# Interface chemistry of a nanobody designed against a DUF4288 protein

The target was a DUF4288 domain-containing protein from Neorhizobium.

Target sequence: MELVVFGYQIVPGRDEPLAFAASLEECQREALFEREELRRNDPDIDPLGAMAIYRLTLAWPDVNGLLAVLNERTPLLDAIVVDRRLVGLVAD

Starting nanobody, numbered sequentially along the chain: QLQLVESGGGLVQAGGSMRLSCAASRNFSISAMGWHRQAPGKQRELVAKIQGKFPNYADSVKGRFTISRDNTKNTVYLQMNSLKVEDTAVYYCAARVPGRREWYWGQGTQVTVSS

The predicted pose of the binder on its target:
Amino acid sequence: MELVVFGYQIVPGRDEPLAFAASLEECQREALFEREELRRNDPDIDPLGAMAIYRLTLAWPDVNGLLAVLNERTPLLDAIVVDRRLVGLVAD
Amino acid sequence: QLQLVESGGGLVQAGGSMRLSCAASRNFSISAMGWHRQAPGKQRELVAKIQGKFPNYADSVKGRFTISRDNTKNTVYLQMNSLKVEDTAVYYCAARVPGRREWYWGQGTQVTVSS
Repeated sequence: MELVVFGYQIVPGRDEPLAFAASLEECQREALFEREELRRNDPDIDPLGAMAIYRLTLAWPDVNGLLAVLNERTPLLDAIVVDRRLVGLVAD
Repeated sequence: QLQLVESGGGLVQAGGSMRLSCAASRNFSISAMGWHRQAPGKQRELVAKIQGKFPNYADSVKGRFTISRDNTKNTVYLQMNSLKVEDTAVYYCAARVPGRREWYWGQGTQVTVSS
């Protein structure tokens, strides 16, 4: 059974780490909030780069994949993400 | 639930230095981390905050304190130099998780600067 979530960059231009939400619209809202907070934190900051939004398809791993997560050899996301598509950008 | 564990407080003479550390639960992504302080009889005030690679400091500590973050350990540090008696306070670690507007707080650590 496959599930869909959305991921957005917390730091412009960087995928590590992503944060997640249930919809593209929520990701847009949260990414904009983070951009506002970055500017509030550093009023002299240069223009921010774009923040990518991805649609992620998740699926249960097989037994070997699950064991890798349980034994801390593989991060959970690496084991369950089976597709990742860029579906949006948040910029100025 | 996100947990924040502070360490590094204590007693130090004026002019001295001290380093505070705060570790957040490693299974959380953290948007911003920082330090606030509360002196006796005063309100809690921002000391330093870091989001991404961008620090922000209260005017009273600029040039004396340095905030830094180790994302691999979900840990924030506050290096406090040229300490003054006025820096005496309980220092609270704070963190904000993506998708949440609230700040989470540690239990605080006492920093006492003696003359």

Every structure and outcome below reflects a computational prediction of the interface, not a laboratory measurement.

## 1. K49R and G99R

Binder K49, in CDR2, lay against target N41, while G99, in CDR3, grazed target Y8 and E30. With K49R and G99R, the prediction was for far less avid binding, and the parent sequence was kept. The mutant could not be placed reliably. Arginine may have been too bulky for the glycine's site, although neither swap was tested alone.

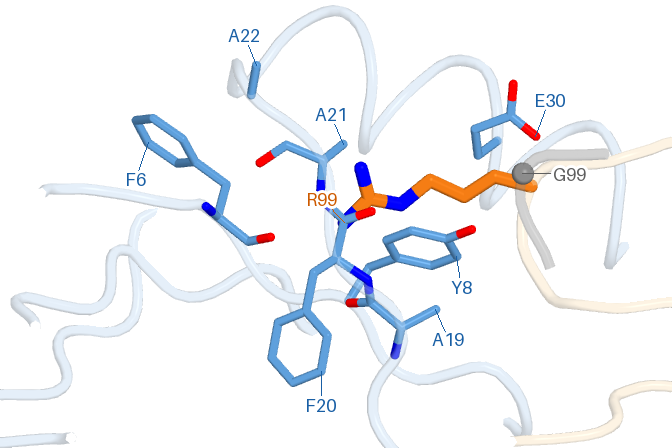
G99R overlaid on the earlier pose, with the old residue gray, the new one orange and target F6, Y8, A19, F20, A21, A22 and E30 blue. Here and below, any dashes link polar atoms that lie close in one sampled model; the text goes by what most predictions agree on, which may be fewer bonds.

## 2. R26N

Binder R26, in CDR1, had no consistent partner on the target. The mutant bearing R26N was predicted to perform much like the parent sequence and was not adopted. N26 found no lasting contact either, which probably explains the result, although binder S29 gained a hydrogen bond to the backbone of target L18.

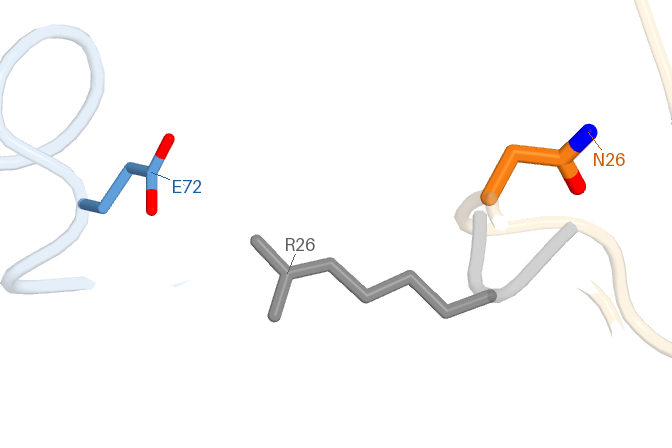
R26N, shown with target E72.

## 3. K53E and F54Y

In the binder's CDR2, K53 sat near the similarly charged target R14, while F54 rested on target L38 and I45 and made a backbone hydrogen bond to N41. Our model estimated that K53E with F54Y greatly boosted binding, and this mutant became the parent sequence.

E53 formed a salt bridge with R14, and Y54 kept the packing without the backbone bond. Binder S29 also bonded to the backbone of target L18. Relief of charge repulsion was a plausible cause, but the tyrosine's share could not be separated.

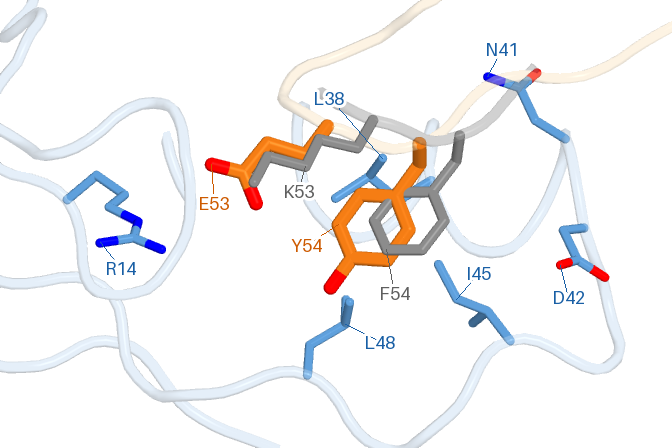
K53E and F54Y among target R14, L38, N41, D42, I45 and L48.

## 4. Q51I and R101E

Binder Q51, in CDR2, hydrogen-bonded to the side chain and backbone of target E34 and touched L38. Binder R101, in CDR3, formed a salt bridge with target E30 and leaned on F33. With Q51I and R101E, the binder was expected to bind less avidly, so neither swap was kept.

The pose shifted, with I51 retaining only L38 and E101 merely brushing F33. Binder S29, S31 and K49 lost their earlier hydrogen bonds, and new contacts with target I10, L38 and D42 apparently did not compensate.

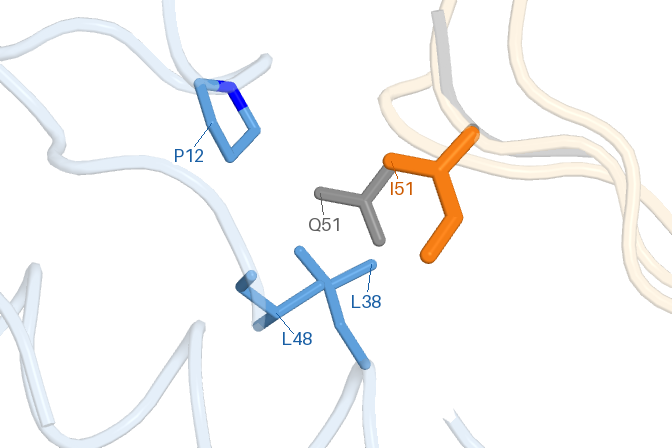
Q51I near target P12, L38 and L48, with the old binder overlaid on the new pose.

## 5. S31R and Y54F

Binder S31, in CDR1, hydrogen-bonded to target E34, and Y54 covered target L38 and I45. The mutant bearing S31R and Y54F fell far short of the parent sequence in the prediction and was discarded. No dependable pose emerged. Since phenylalanine had fitted at position 54 in the starting design, crowding by R31 was the likelier cause.

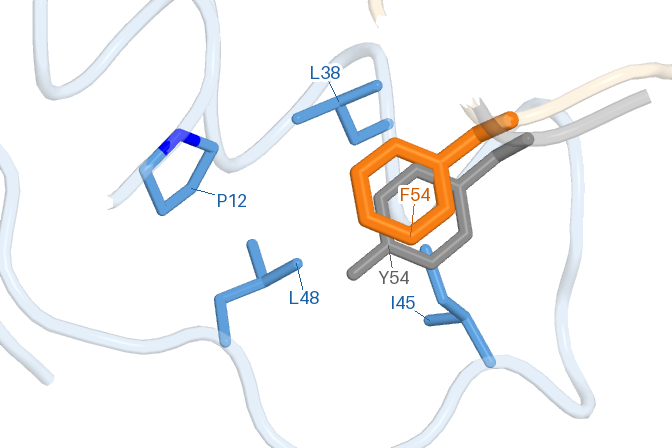
Y54F beside target P12, L38, I45 and L48.

## 6. S29I

Binder S29, in CDR1, made a hydrogen bond to the backbone of target L18. Our model estimated that S29I improved binding, and the swap was carried forward. I29 gave up that bond and settled against target P17. Covering the nonpolar proline ring was probably worth more than a polar contact for which water could compete.

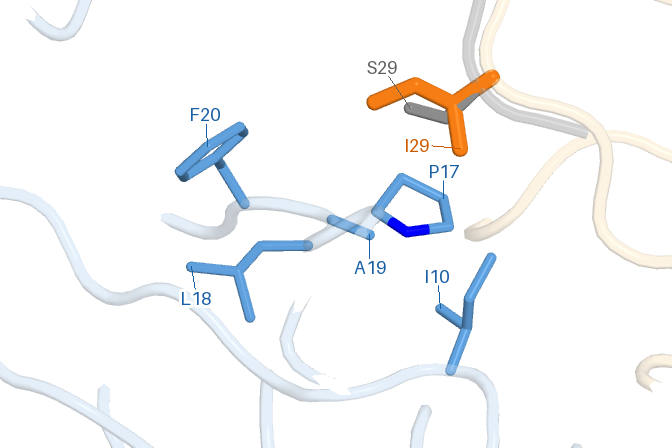
S29I with target I10, P17, L18, A19 and F20.

## 7. Q51R and G52N

Binder Q51 engaged target E34 and L38, and its neighbor G52 lightly touched target V11. With Q51R and G52N, the modelled binder bound far less avidly, and the parent sequence stood. The mutant's position on the target was uncertain. Both swaps added bulk, which may have overfilled the space between CDR2 and the target.

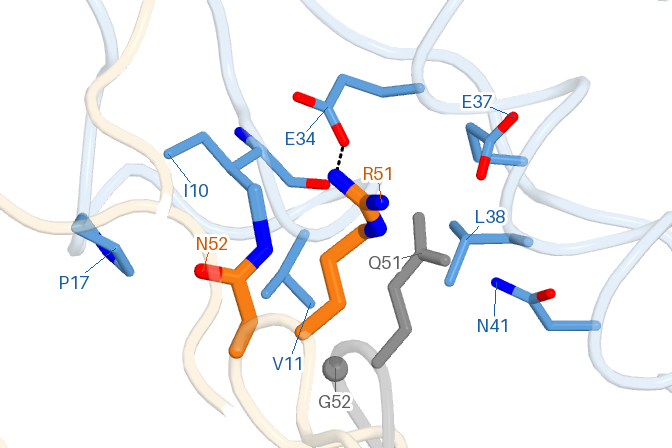
Q51R and G52N among target I10, V11, P17, E34, E37, L38 and N41.

## 8. Q51I and E53R

Binder Q51 hydrogen-bonded to target E34, while binder E53 paired with target R14. The mutant bearing Q51I and E53R was predicted to underperform the parent sequence severely and was dropped. It yielded no trustworthy pose. R53 presumably restored the repulsion with R14, perhaps compounded by the loss of the glutamine's hydrogen bonds.

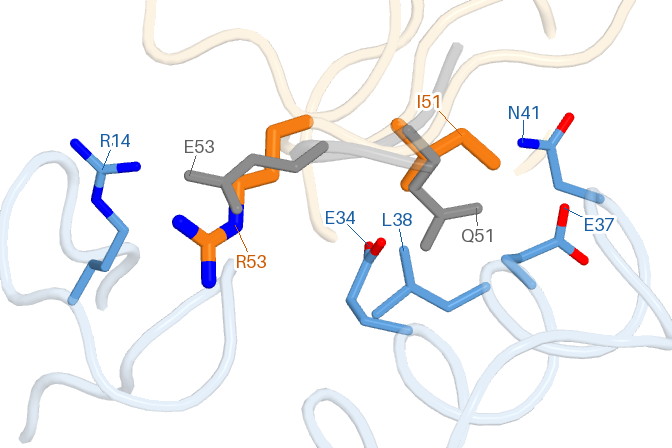
Q51I and E53R with target R14, E34, E37, L38 and N41.

## 9. S31F and N56E

Binder S31 bonded to target E34, and N56, in CDR2, lay against target N41 and hydrogen-bonded to its backbone. Our model estimated that S31F with N56E sharply diminished binding, and both were rejected.

No new contacts could be assigned with confidence. Either swap could have been responsible: phenylalanine is much larger than serine, and a charged glutamate cannot donate a hydrogen bond to a backbone carbonyl.

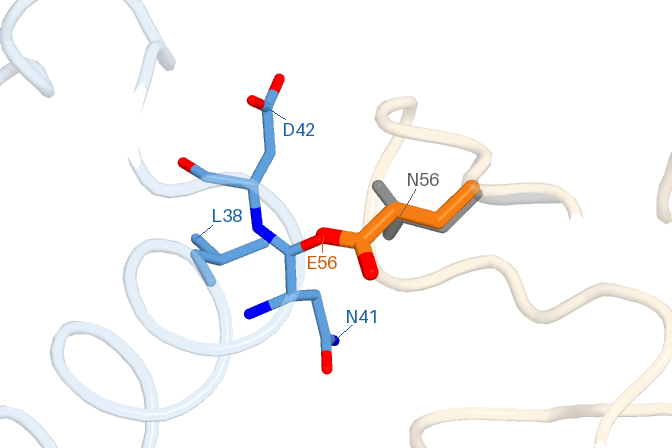
N56E overlaid on the earlier pose, near target L38, N41 and D42.

## 10. R101T

Binder R101 still paired with target E30 and rested on F33. With R101T, far less avid binding was expected, and the parent sequence was retained. The binder moved, and T101 held no stable contact. Threonine was probably too short to reach this face of the target helix, and it offered no charge to attract E30.

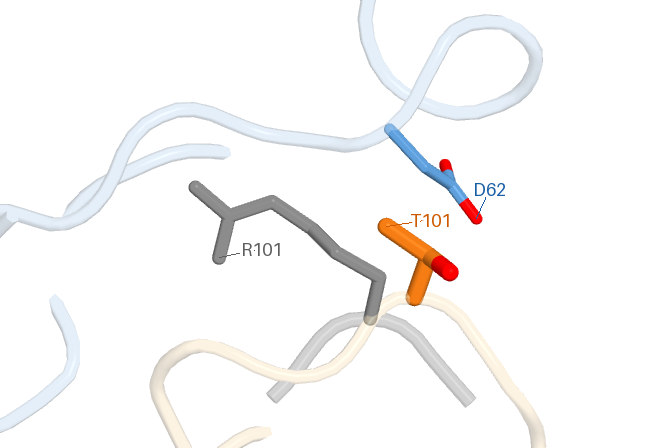
R101T and target D62, with the old binder overlaid on the new pose.

## 11. I29G and P98Y

Binder I29 covered target P17, while P98, in CDR3, sat against target I10 and A19. The mutant bearing I29G and P98Y ranked far below the parent sequence in predicted binding and was set aside.

G29 lost its hold on P17, whereas Y98 kept the proline's partners and binder R96 gained a salt bridge with target E37. Lost packing and more flexible loops may have contributed, but the contacts alone did not explain so large a decline.

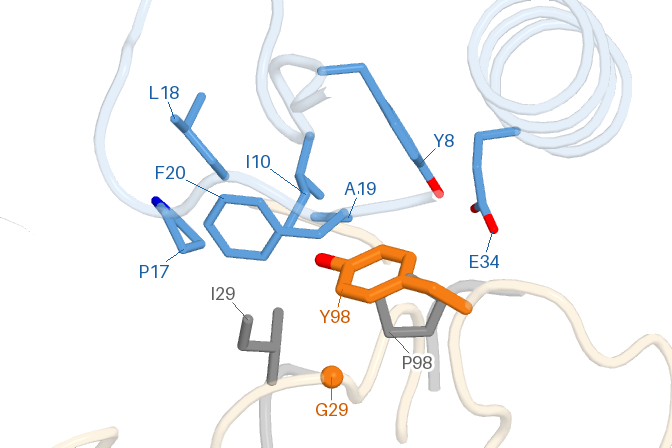
I29G and P98Y among target Y8, I10, P17, L18, A19, F20 and E34.

## 12. Q51R

Binder Q51 hydrogen-bonded to target E34 and lay against L38. Our model estimated that Q51R alone greatly weakened binding, leaving the parent sequence in place. No convincing complex was obtained. Despite the acidic residues nearby, arginine was probably too long for the site, and this swap could by itself have accounted for the outcome of mutant 7.

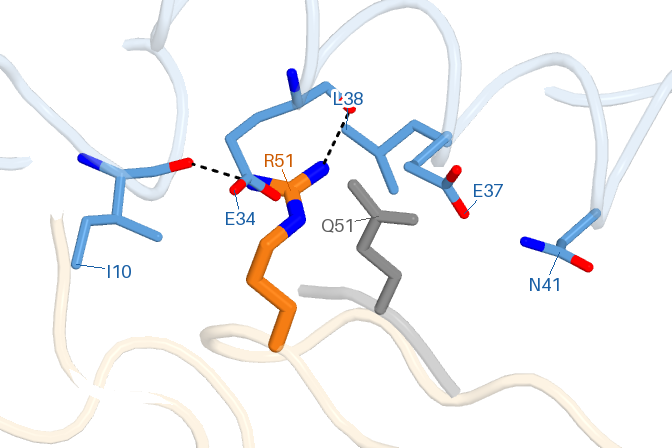
Q51R with target I10, E34, E37, L38 and N41.

## 13. G52A and V97P

Binder G52 only grazed target V11, and V97, in CDR3, had no persistent contact. With G52A and V97P, the binder was predicted to bind more avidly, and both swaps entered the parent sequence.

A52 nestled against target V11 and L38, P97 brushed target E34, and the backbone of binder G99 gained a hydrogen bond to E34. Binder R96 lost its packing with target F33, and binder R101 its salt bridge with target E30. The added methyl may have filled a gap while proline stiffened CDR3, but their effects were not isolated.

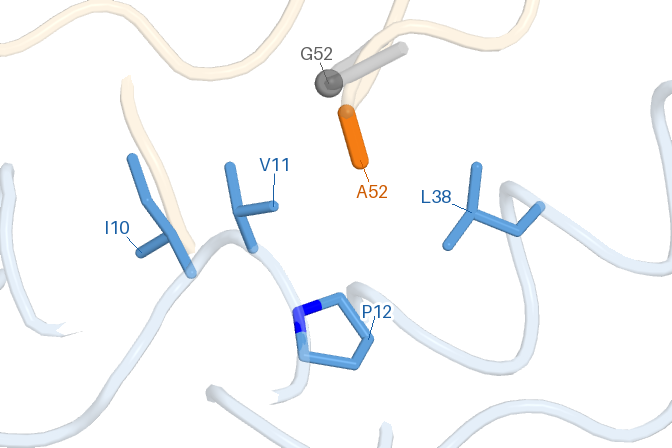
G52A beside target I10, V11, P12 and L38.

## 14. S31G and Q51D

Binder S31 and Q51 both hydrogen-bonded to target E34. The mutant bearing S31G and Q51D greatly underperformed the parent sequence in the model and was not kept. G31 only skimmed target I10, and D51 still touched target L38 but placed a negative charge beside E34. A salt bridge between binder R26 and target E72 also disappeared. Exchanging hydrogen bonds for repulsion at E34 was the likely cost.

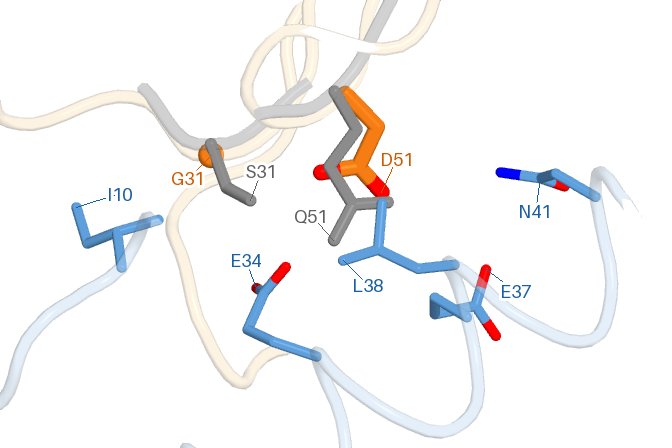
S31G and Q51D among target I10, E34, E37, L38 and N41.

## 15. E53Q

Binder E53 formed a salt bridge with target R14. Our model estimated that E53Q left binding about unchanged, and the parent sequence kept its glutamate. Q53 made only glancing contact with R14. Together with mutants 3 and 8, this suggested that avoiding a positive charge here mattered more than forming the salt bridge.

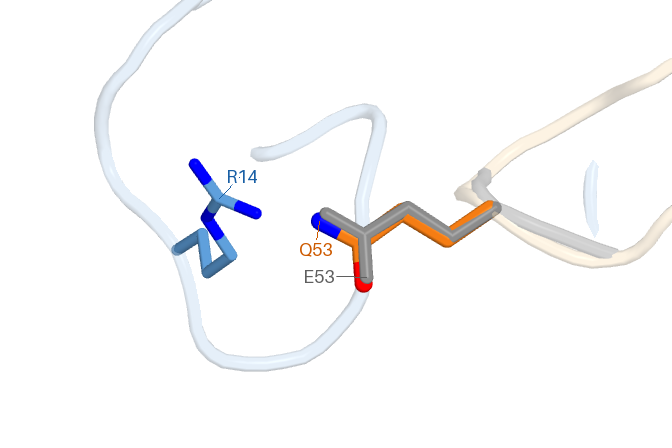
E53Q beside target R14.

## 16. Q51I and R101E

Binder Q51 still engaged target E34 and L38, while R101 now rested on target F33 near the positively charged R40. With Q51I and R101E, the binder was expected to bind about as before, and the swaps were not adopted.

I51 packed against target E37, L38 and N41, and E101 kept F33 but approached the acidic E37. Among other adjustments, binder R96 regained target F33, and binder Y54 replaced K49 in hydrogen-bonding to target N41. The same pair had been unfavorable in mutant 4, perhaps because R101 then had a salt bridge to lose.

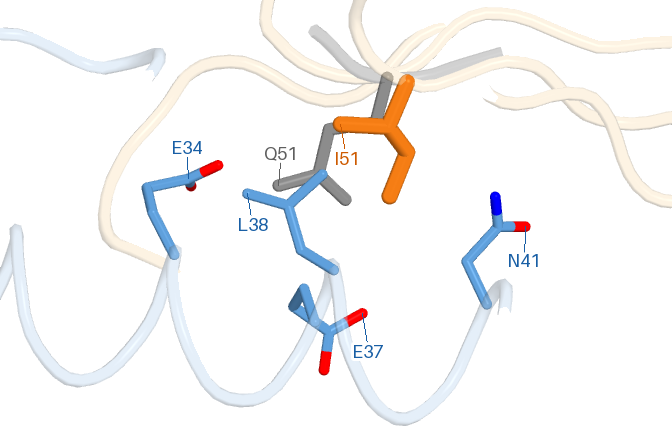
Q51I with target E34, E37, L38 and N41.

## The final design and the target's preferences

Mutant 13 was the best overall, carrying S29I, G52A, K53E, F54Y and V97P. Its interface was modelled with confidence, and its predicted binding was far better than that of the starting nanobody.

Final sequence: QLQLVESGGGLVQAGGSMRLSCAASRNFIISAMGWHRQAPGKQRELVAKIQAEYPNYADSVKGRFTISRDNTKNTVYLQMNSLKVEDTAVYYCAARPPGRREWYWGQGTQVTVSS

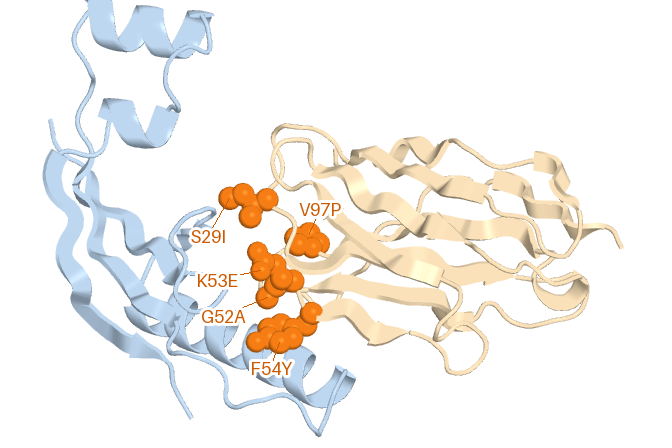
The final complex, with the target pale blue, the binder pale orange and side chains that differ from the start as orange spheres.

The predictions favored a binder that surrounded target E34 with polar partners: S31, Q51, R96 and the G99 backbone. Around this center they favored nonpolar packing, with binder I29 on target P17, A52 on V11 and L38, Y54 on L38, I45 and L48, and P98 on I10 and A19. Binder K49 and N56 held target N41. An acidic or neutral polar side chain suited binder position 53, facing target R14, and a long one able to reach target F33 suited position 101.

The predictions disfavored arginine at binder position 51 and threonine at 101. On the weaker evidence of paired swaps, they also argued against bulk at 31, glycine at 29, negative charge at 51 and positive charge at 53. Isoleucine at 51 with glutamate at 101 was tolerated only in the later parent sequence, so these preferences appeared to depend on the surrounding loops.